Student: The target is a Xanthomonadaceae membrane protein, or perhaps one domain of it: MAVAEAESASAAPDAATEADYRQSVSKALAKTPGVIRGIWQTQLTLVIDRSGDDAQVWPRICKEVERYPSLRTVRIQLNPRPDHDEPVRWRQCRTF

The starting design is an antibody Fv: VH: EVKLVESGGDLVKPGGSLKLSCAASGFTLSDHGMSWVRQTPDKRLEWVATIDDENDLTYYPDSVKGRFTISRDNAKNTLYLQIDSLKSEDTAIYFCARGMDSSGKPYWGQGTSVTVSS VL: DIVMTQSPATLSVTPGDRVSLSCRASQTVYRQLHWYQQKSHESPRLLIKFATKLASGIPSRFSGSGSGSDFTLSINSVEPEDVGVYYCQNTNTPQLTFGGGTKLEIK

Structure prediction before any mutation:
Amino acid sequence: MAVAEAESASAAPDAATEADYRQSVSKALAKTPGVIRGIWQTQLTLVIDRSGDDAQVWPRICKEVERYPSLRTVRIQLNPRPDHDEPVRWRQCRTF
Amino acid sequence: EVKLVESGGDLVKPGGSLKLSCAASGFTLSDHGMSWVRQTPDKRLEWVATIDDENDLTYYPDSVKGRFTISRDNAKNTLYLQIDSLKSEDTAIYFCARGMDSSGKPYWGQGTSVTVSS
Amino acid sequence: DIVMTQSPATLSVTPGDRVSLSCRASQTVYRQLHWYQQKSHESPRLLIKFATKLASGIPSRFSGSGSGSDFTLSINSVEPEDVGVYYCQNTNTPQLTFGGGTKLEIK
Repeated sequence: MAVAEAESASAAPDAATEADYRQSVSKALAKTPGVIRGIWQTQLTLVIDRSGDDAQVWPRICKEVERYPSLRTVRIQLNPRPDHDEPVRWRQCRTF
Repeated sequence: EVKLVESGGDLVKPGGSLKLSCAASGFTLSDHGMSWVRQTPDKRLEWVATIDDENDLTYYPDSVKGRFTISRDNAKNTLYLQIDSLKSEDTAIYFCARGMDSSGKPYWGQGTSVTVSS
Repeated sequence: DIVMTQSPATLSVTPGDRVSLSCRASQTVYRQLHWYQQKSHESPRLLIKFATKLASGIPSRFSGSGSGSDFTLSINSVEPEDVGVYYCQNTNTPQLTFGGGTKLEIK
């Protein structure tokens, strides 16, 4: 039986590798249309400043976050667009 | 008319458990972020739990994390707060609240009283 | 977590006075700051949303100002029915933190 497990060169990435993933996501988000920046408040919470509406930016944010399976369930804080009176939203790209 | 009615408050001993209920009418509970806020005897307001409207993400302050669980039953249009390992500092009036959304104003229930005493 | 600091703790006034209540956040909350009034034996009532917007049904003597981390609730002519406790609340984080309150009372 062939071993088809996700490359468990480690079953989970070590802390330094996870930090690289988080940095890579933040860097990509800074270049993402409609997104101003993504800043990791903790290892599990990503804070997004954005200029685009939810429908525009949410798929783009999740495209970047889901590049790394270990990040797909992080909690994402969507801050309101600048100068808009609208609530902050908290979401996840994947729930598991 | 939007209405929130809390129930289930009681006198309990330290270490005990209690399940609070909040019956919602006049709106669909799952379309809104919902919270529990308690008012302690010194009149301070303390947020203790939130469940969001999108993914049922839950949030708690460190003071109650691991002991409190917010949940909802959409079929009954009812929000719950399970409070375990009760401590004397959990003594408070517990309010159910609908959070502010893009169109909404917040709504609060009248509260249900929890007293933790030996 | 964000700490919301309100001052003064108690404010004793005469009807007709102009008063200002302060709320300071330990980090920026932008305009995600709301003011509540609680009268004796009642649930809290929203006065000001998003720092500056008067809530529906609230008298125009109430106003809010500020953004970022420093916020003020103003009452331009206090009336006897304004007695109560005033709370600010942050909604910029999932921790929906309240300030400790300012008690407004009539001399």

How does it sit?

Tutor: Every structure and binding effect here is computed, not measured. Numbering is sequential along each chain; binder residues carry HC or LC, and unlabelled residues are the target's. HC CDR2 lies against Arg75 and the stretch from Arg89 to Gln92. The LC covers the loop from Asp85 to Val88, with LC Arg31 and LC Lys53 both pairing with Asp85.

Student: With HC Asp53Ser and HC Gly104Thr, would it lose grip on the target?

Tutor: No, its predicted grip stays about the same. Neither position holds a steady contact before or after. A few contacts elsewhere lapse, apparently at little cost, and the baseline stands.

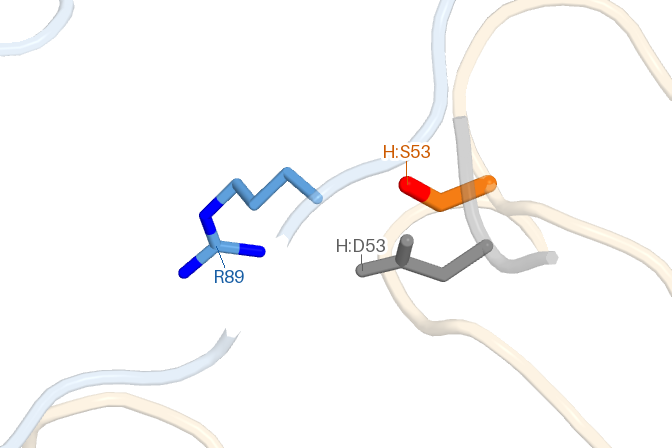
HC Asp53Ser near Arg89, with the old side chain gray, the new one orange and target residues blue. These views use one predicted model apiece and draw its polar contacts as dashes; the text follows the consensus of the predictions, so the two can differ.

Student: Is the variant with LC Phe50Trp and LC Asn92Tyr a poorer binder than the baseline?

Tutor: No, it is predicted to be better, and becomes the baseline. LC Trp50 still rests on Asp85 and Glu86, though not Pro87. LC Tyr92, in CDR3, trades a backbone hydrogen bond to Gln77 for packing against Val88. Either swap could be responsible.

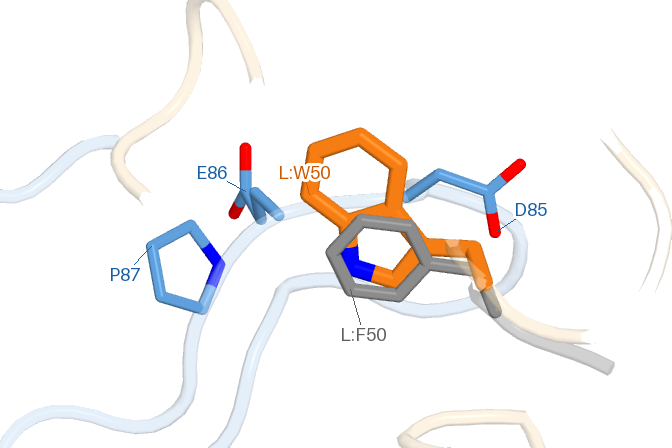
LC Phe50Trp beside Asp85, Glu86 and Pro87.

Student: Would LC Trp50Phe make a stronger or weaker candidate?

Tutor: Neither; it seems equivalent in the predictions, so we keep the tryptophan. Phenylalanine regains Pro87, and either ring appears to suit this loop. That points to LC Tyr92 as the source of the previous gain.

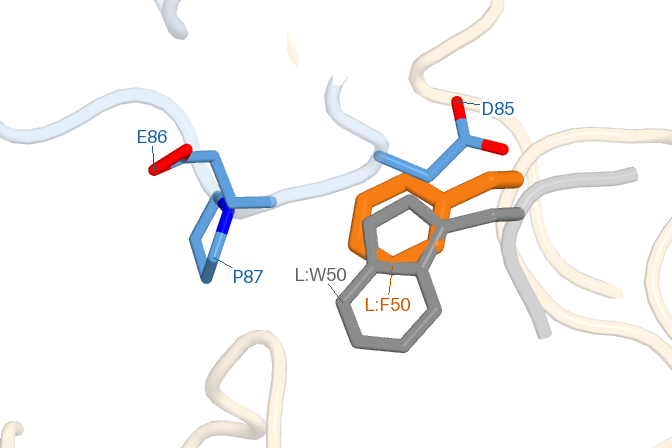
LC Trp50Phe beside Asp85, Glu86 and Pro87.

Student: Does LC Tyr30Arg show enhanced affinity?

Tutor: Yes, predicted affinity is enhanced, and the swap is kept. This CDR1 tyrosine had no steady partner, whereas arginine forms a salt bridge with Asp49. Its length and positive charge probably explain the gain, even though HC Glu54 loses its bridge to Arg91.

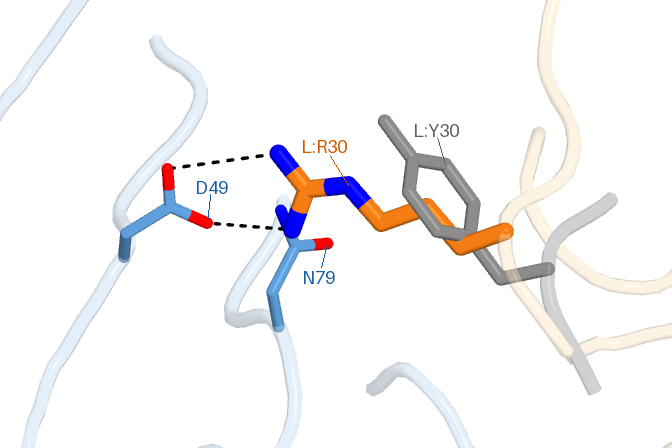
LC Tyr30Arg near Asp49 and Asn79.

Student: What consequence does HC Ser102Asp have for binding?

Tutor: Essentially none in the model, so the baseline holds. The CDR3 serine only grazed Asp85 and Pro87. Aspartate pairs with Arg89, but HC Asp52 loses its bridge to Arg91, and the two changes may cancel.

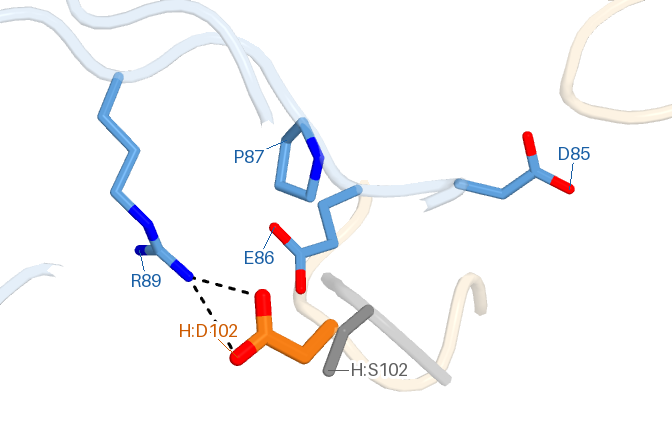
HC Ser102Asp near Asp85, Glu86, Pro87 and Arg89.

Student: Would LC Gln32Leu cost the binder its grip?

Tutor: Yes, its predicted grip loosens drastically, and no reliable pose emerges. The glutamine hydrogen-bonds to the Glu86 backbone and leans on Val88. Leucine's side chain cannot make that bond, which suggests an important polar anchor. The glutamine stays.

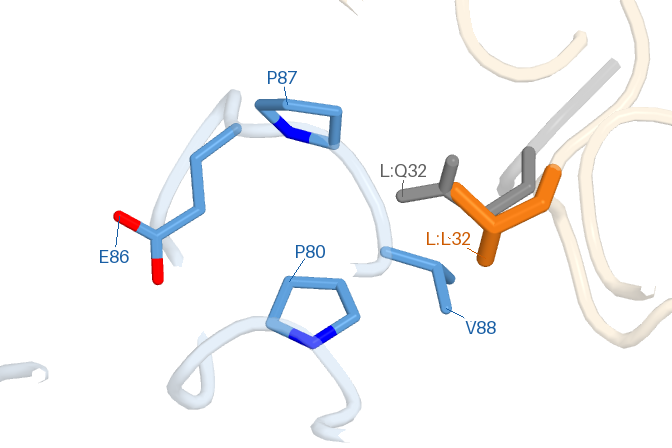
LC Gln32Leu near Pro80, Glu86, Pro87 and Val88.

Student: Do HC Asp52Ile, HC Ser102Arg and LC Trp50Phe together make a poorer binder?

Tutor: No, a better one by prediction, and all three carry forward. HC Ile52 replaces a salt bridge to Arg91 with hydrophobic packing on Trp90. HC Arg102 reaches the acidic pair Asp54 and Glu86, while LC Phe50 keeps the loop contacts. That LC swap was neutral alone, so the HC swaps probably matter more, though their shares are unknown.

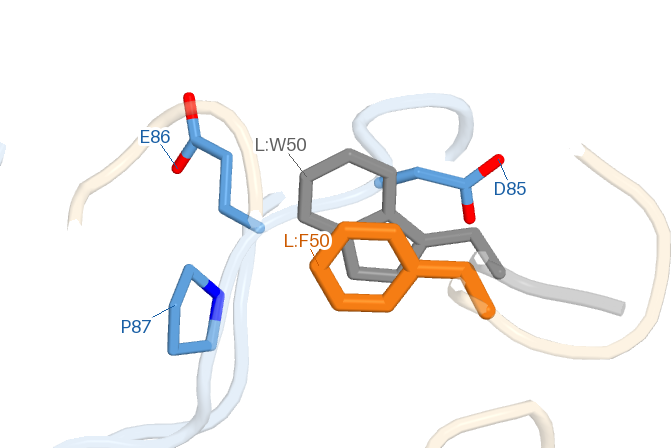
LC Trp50Phe against Asp85, Glu86 and Pro87.

Student: Is HC Leu57Gln with LC Phe50Gly a stronger or weaker candidate?

Tutor: Far weaker, it seems: the model cannot place it with confidence, and we drop it. HC Leu57 lay against Arg75 and Gln92, and LC Phe50 covered the Asp85 loop. One becomes polar and the other loses its side chain, so either could be to blame.

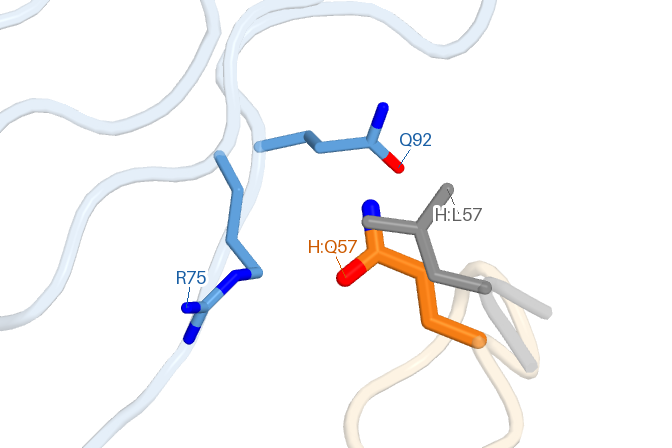
HC Leu57Gln near Arg75 and Gln92.

Student: Do HC Gly99Asp, LC Thr91Val, LC Pro94Ala and LC Leu96Lys jointly enhance affinity?

Tutor: Yes, computed affinity rises, giving a new baseline. LC Lys96 lies against Trp90, which leucine only brushed, and LC Ala94 retains proline's contact there. LC Val91 remains marginal, and HC Asp99 has no steady partner. Elsewhere, HC Thr58 regains a backbone hydrogen bond to Arg75, and LC Tyr92 meets Asn79. Lysine's long chain may suit the indole face, but no single swap can be credited.

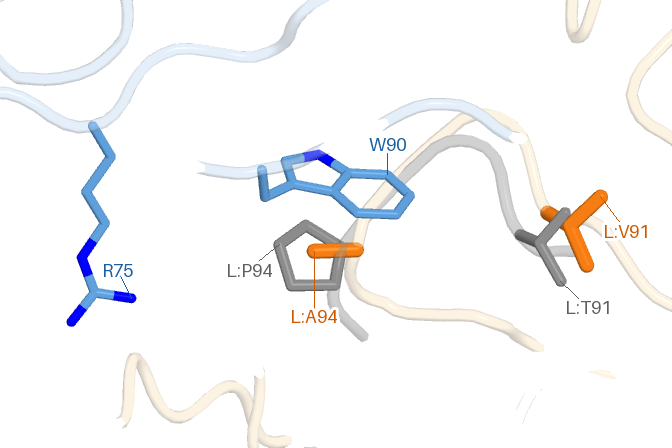
LC Pro94Ala and LC Thr91Val, with Arg75 and Trp90.

Student: What do HC Asp53Ser and LC Arg30Tyr do to binding?

Tutor: Predicted binding becomes weaker, so neither is kept. HC Asp53's packing on Arg91 disappears, as does LC Arg30's bridge to Asp49. The bridge is the likelier cause, since that arginine helped on its own.

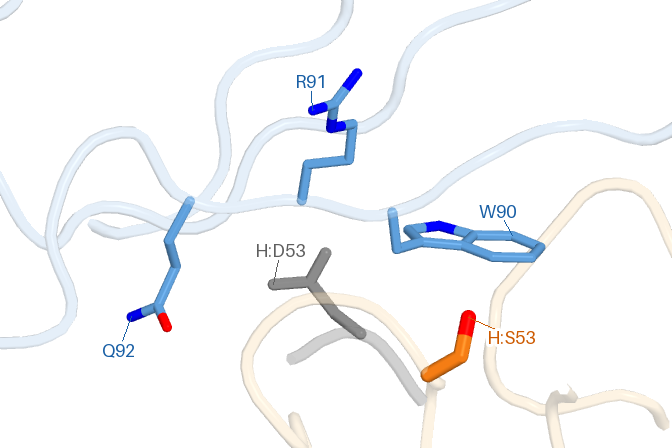
HC Asp53Ser near Trp90, Arg91 and Gln92.

Student: Would LC Phe50His loosen the grip?

Tutor: Yes, greatly, in the prediction, so phenylalanine remains. Histidine touches the same loop residues and even adds a hydrogen bond to Asp85, but LC Arg31 loses its bridge there, and HC Asn55 its bond to Gln92. Since tryptophan was tolerated, this site may need a larger, less polar ring.

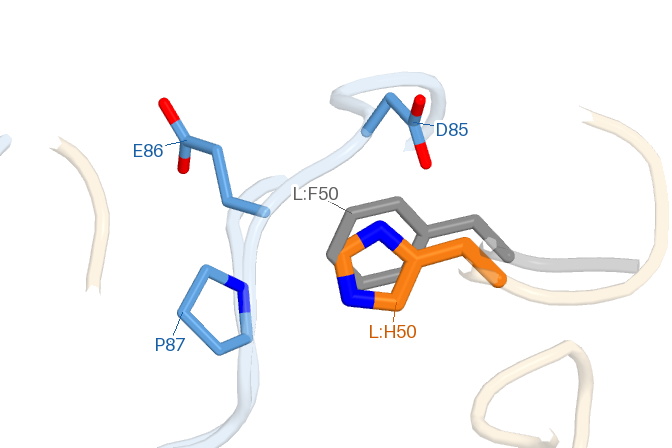
LC Phe50His beside Asp85, Glu86 and Pro87.

Student: Is a variant with HC Asp53Gly, HC Leu57Ser, LC Arg30Ser and LC Phe50Ser a poorer binder?

Tutor: Yes, it is predicted to be much poorer, with no dependable pose, and is set aside. The side chains that met Arg91, Arg75, Asp49 and the Asp85 loop all shrink at once, so the damage cannot be apportioned.

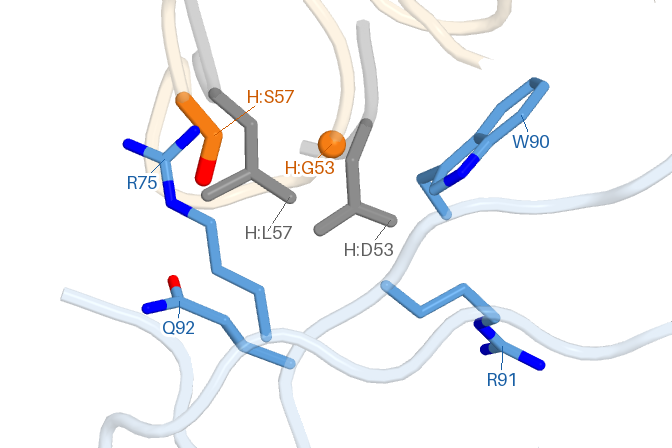
HC Leu57Ser and HC Asp53Gly, overlaid on the baseline's pose near Arg75, Trp90, Arg91 and Gln92.

Student: Would LC Lys53Arg be a stronger or weaker candidate?

Tutor: Neither; the model finds it about equivalent, and lysine stays. Both residues lie against Asp85 and pair with its charge, so either long, positive side chain seems to serve.

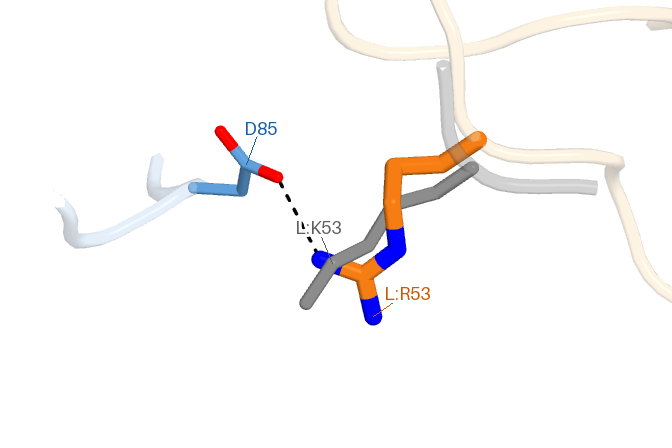
LC Lys53Arg beside Asp85.

Student: Is affinity enhanced by HC Glu54Asp, HC Leu57Pro and HC Asp101Glu?

Tutor: No, predicted affinity is sharply diminished, and the baseline stands. The acidic swaps affect only faint contacts, with Thr95 and Pro87. HC Pro57 keeps Gln92 but loses Arg75 and Arg91, and neighbouring HC contacts lapse too. Proline may distort CDR2, although it is not tested alone.

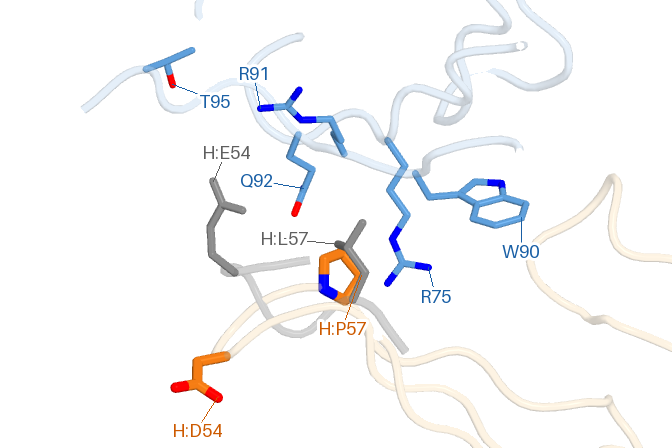
HC Leu57Pro and HC Glu54Asp, with Arg75, Trp90, Arg91, Gln92 and Thr95.

Student: How do LC Arg30Tyr and LC Lys53Asn affect binding?

Tutor: Modelled binding becomes weaker, so both are left behind. The Asp49 bridge vanishes again, and LC Asn53 offers Asp85 a hydrogen bond in place of a salt bridge. Losing positive charge opposite these acids plausibly outweighs some new HC contacts, though the asparagine's own effect is unclear.

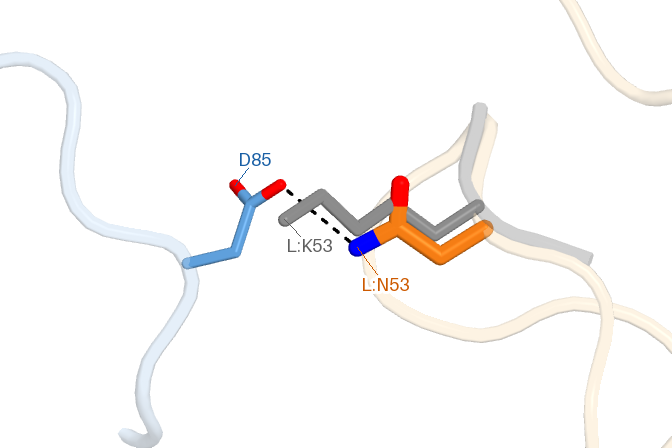
LC Lys53Asn beside Asp85.

Student: Would the LC Val91Phe variant lose grip?

Tutor: Yes, its predicted grip loosens severely, leaving no trustworthy pose, so valine stays. It hardly touches Val88 and Trp90, so lost contacts explain little. Threonine also fitted here; perhaps a bulky ring crowds the surrounding loops.

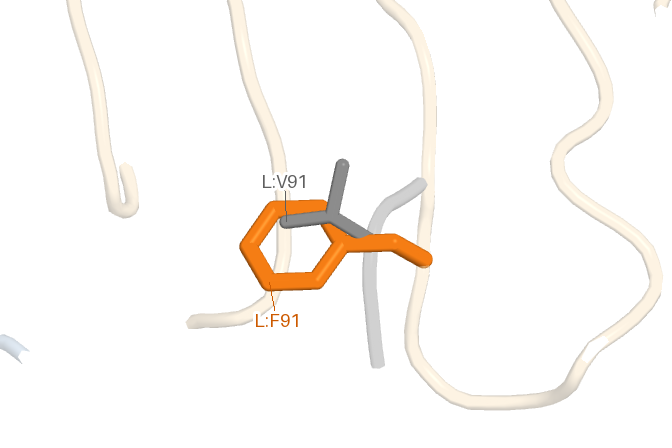
LC Val91Phe overlaid on the baseline's pose, with no target residue near enough to draw.

Student: Do HC Leu57Gln, HC Met100Tyr, LC Arg31His and LC Tyr92Lys make a poorer binder?

Tutor: Yes, far poorer by prediction, with no convincing placement, and none is kept. HC Met100 only skimmed Pro87, but the others provided packing around Arg75, a bridge to Asp85, and contacts with Gln77 and Asn79. Several losses could contribute.

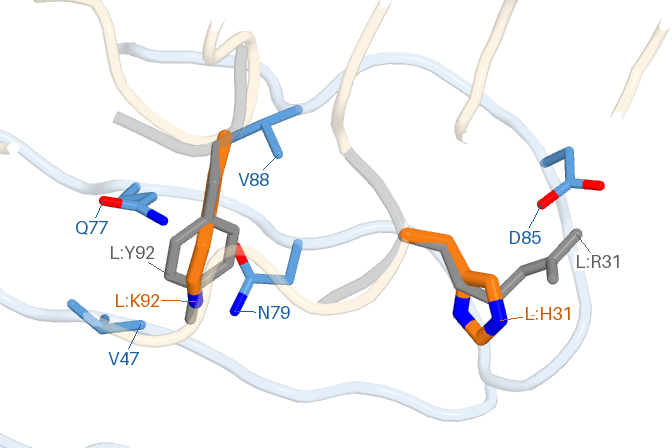
LC Tyr92Lys and LC Arg31His, overlaid on the baseline's pose near Val47, Gln77, Asn79, Asp85 and Val88.

Student: Would HC Met100Phe, LC Ala94Pro and LC Lys96Arg give a stronger or weaker candidate?

Tutor: Much weaker, the prediction suggests, so the baseline is unchanged. Both LC positions still rest on Trp90, and HC Phe100 grazes Pro87 as methionine did. The contacts do not explain this drop.

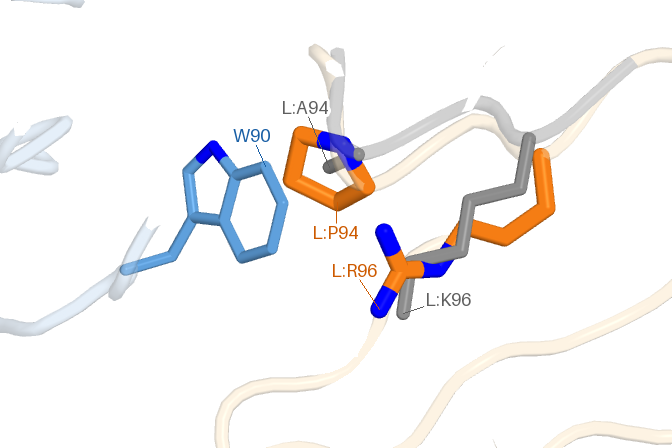
LC Ala94Pro and LC Lys96Arg beside Trp90.

Student: Which design comes out best overall?

Tutor: The one carrying HC Asp52Ile, Gly99Asp and Ser102Arg, with LC Tyr30Arg, Thr91Val, Asn92Tyr, Pro94Ala and Leu96Lys. It is predicted to bind far better than the start, with a confidently modelled interface: VH: EVKLVESGGDLVKPGGSLKLSCAASGFTLSDHGMSWVRQTPDKRLEWVATIIDENDLTYYPDSVKGRFTISRDNAKNTLYLQIDSLKSEDTAIYFCARDMDRSGKPYWGQGTSVTVSS VL: DIVMTQSPATLSVTPGDRVSLSCRASQTVRRQLHWYQQKSHESPRLLIKFATKLASGIPSRFSGSGSGSDFTLSINSVEPEDVGVYYCQNVYTAQKTFGGGTKLEIK

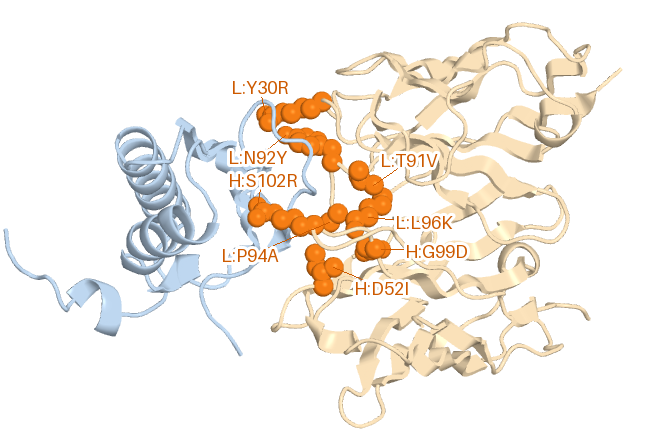
The final complex, with the target pale blue, the binder pale orange and side chains that differ from the start as orange spheres.

Student: So what does this target want from a binder?

Tutor: The predictions favor positive side chains facing its acids: LC Arg30 at Asp49, LC Arg31 and lysine or arginine at LC 53 around Asp85, and probably HC Arg102 at Asp54 and Glu86. They favor LC Gln32 bonding to the Glu86 backbone, phenylalanine or tryptophan at LC 50 over that loop, and LC Tyr92 near Gln77 and Asn79.

With support only from combined swaps, they also favor HC Ile52, LC Ala94 and LC Lys96 around Trp90, and HC Leu57 against Arg75, Arg91 and Gln92. They argue against leucine at LC 32, histidine at LC 50 and a bulky ring at LC 91. An added hydrogen bond or salt bridge is no guarantee of better predicted binding, especially when an existing one is lost.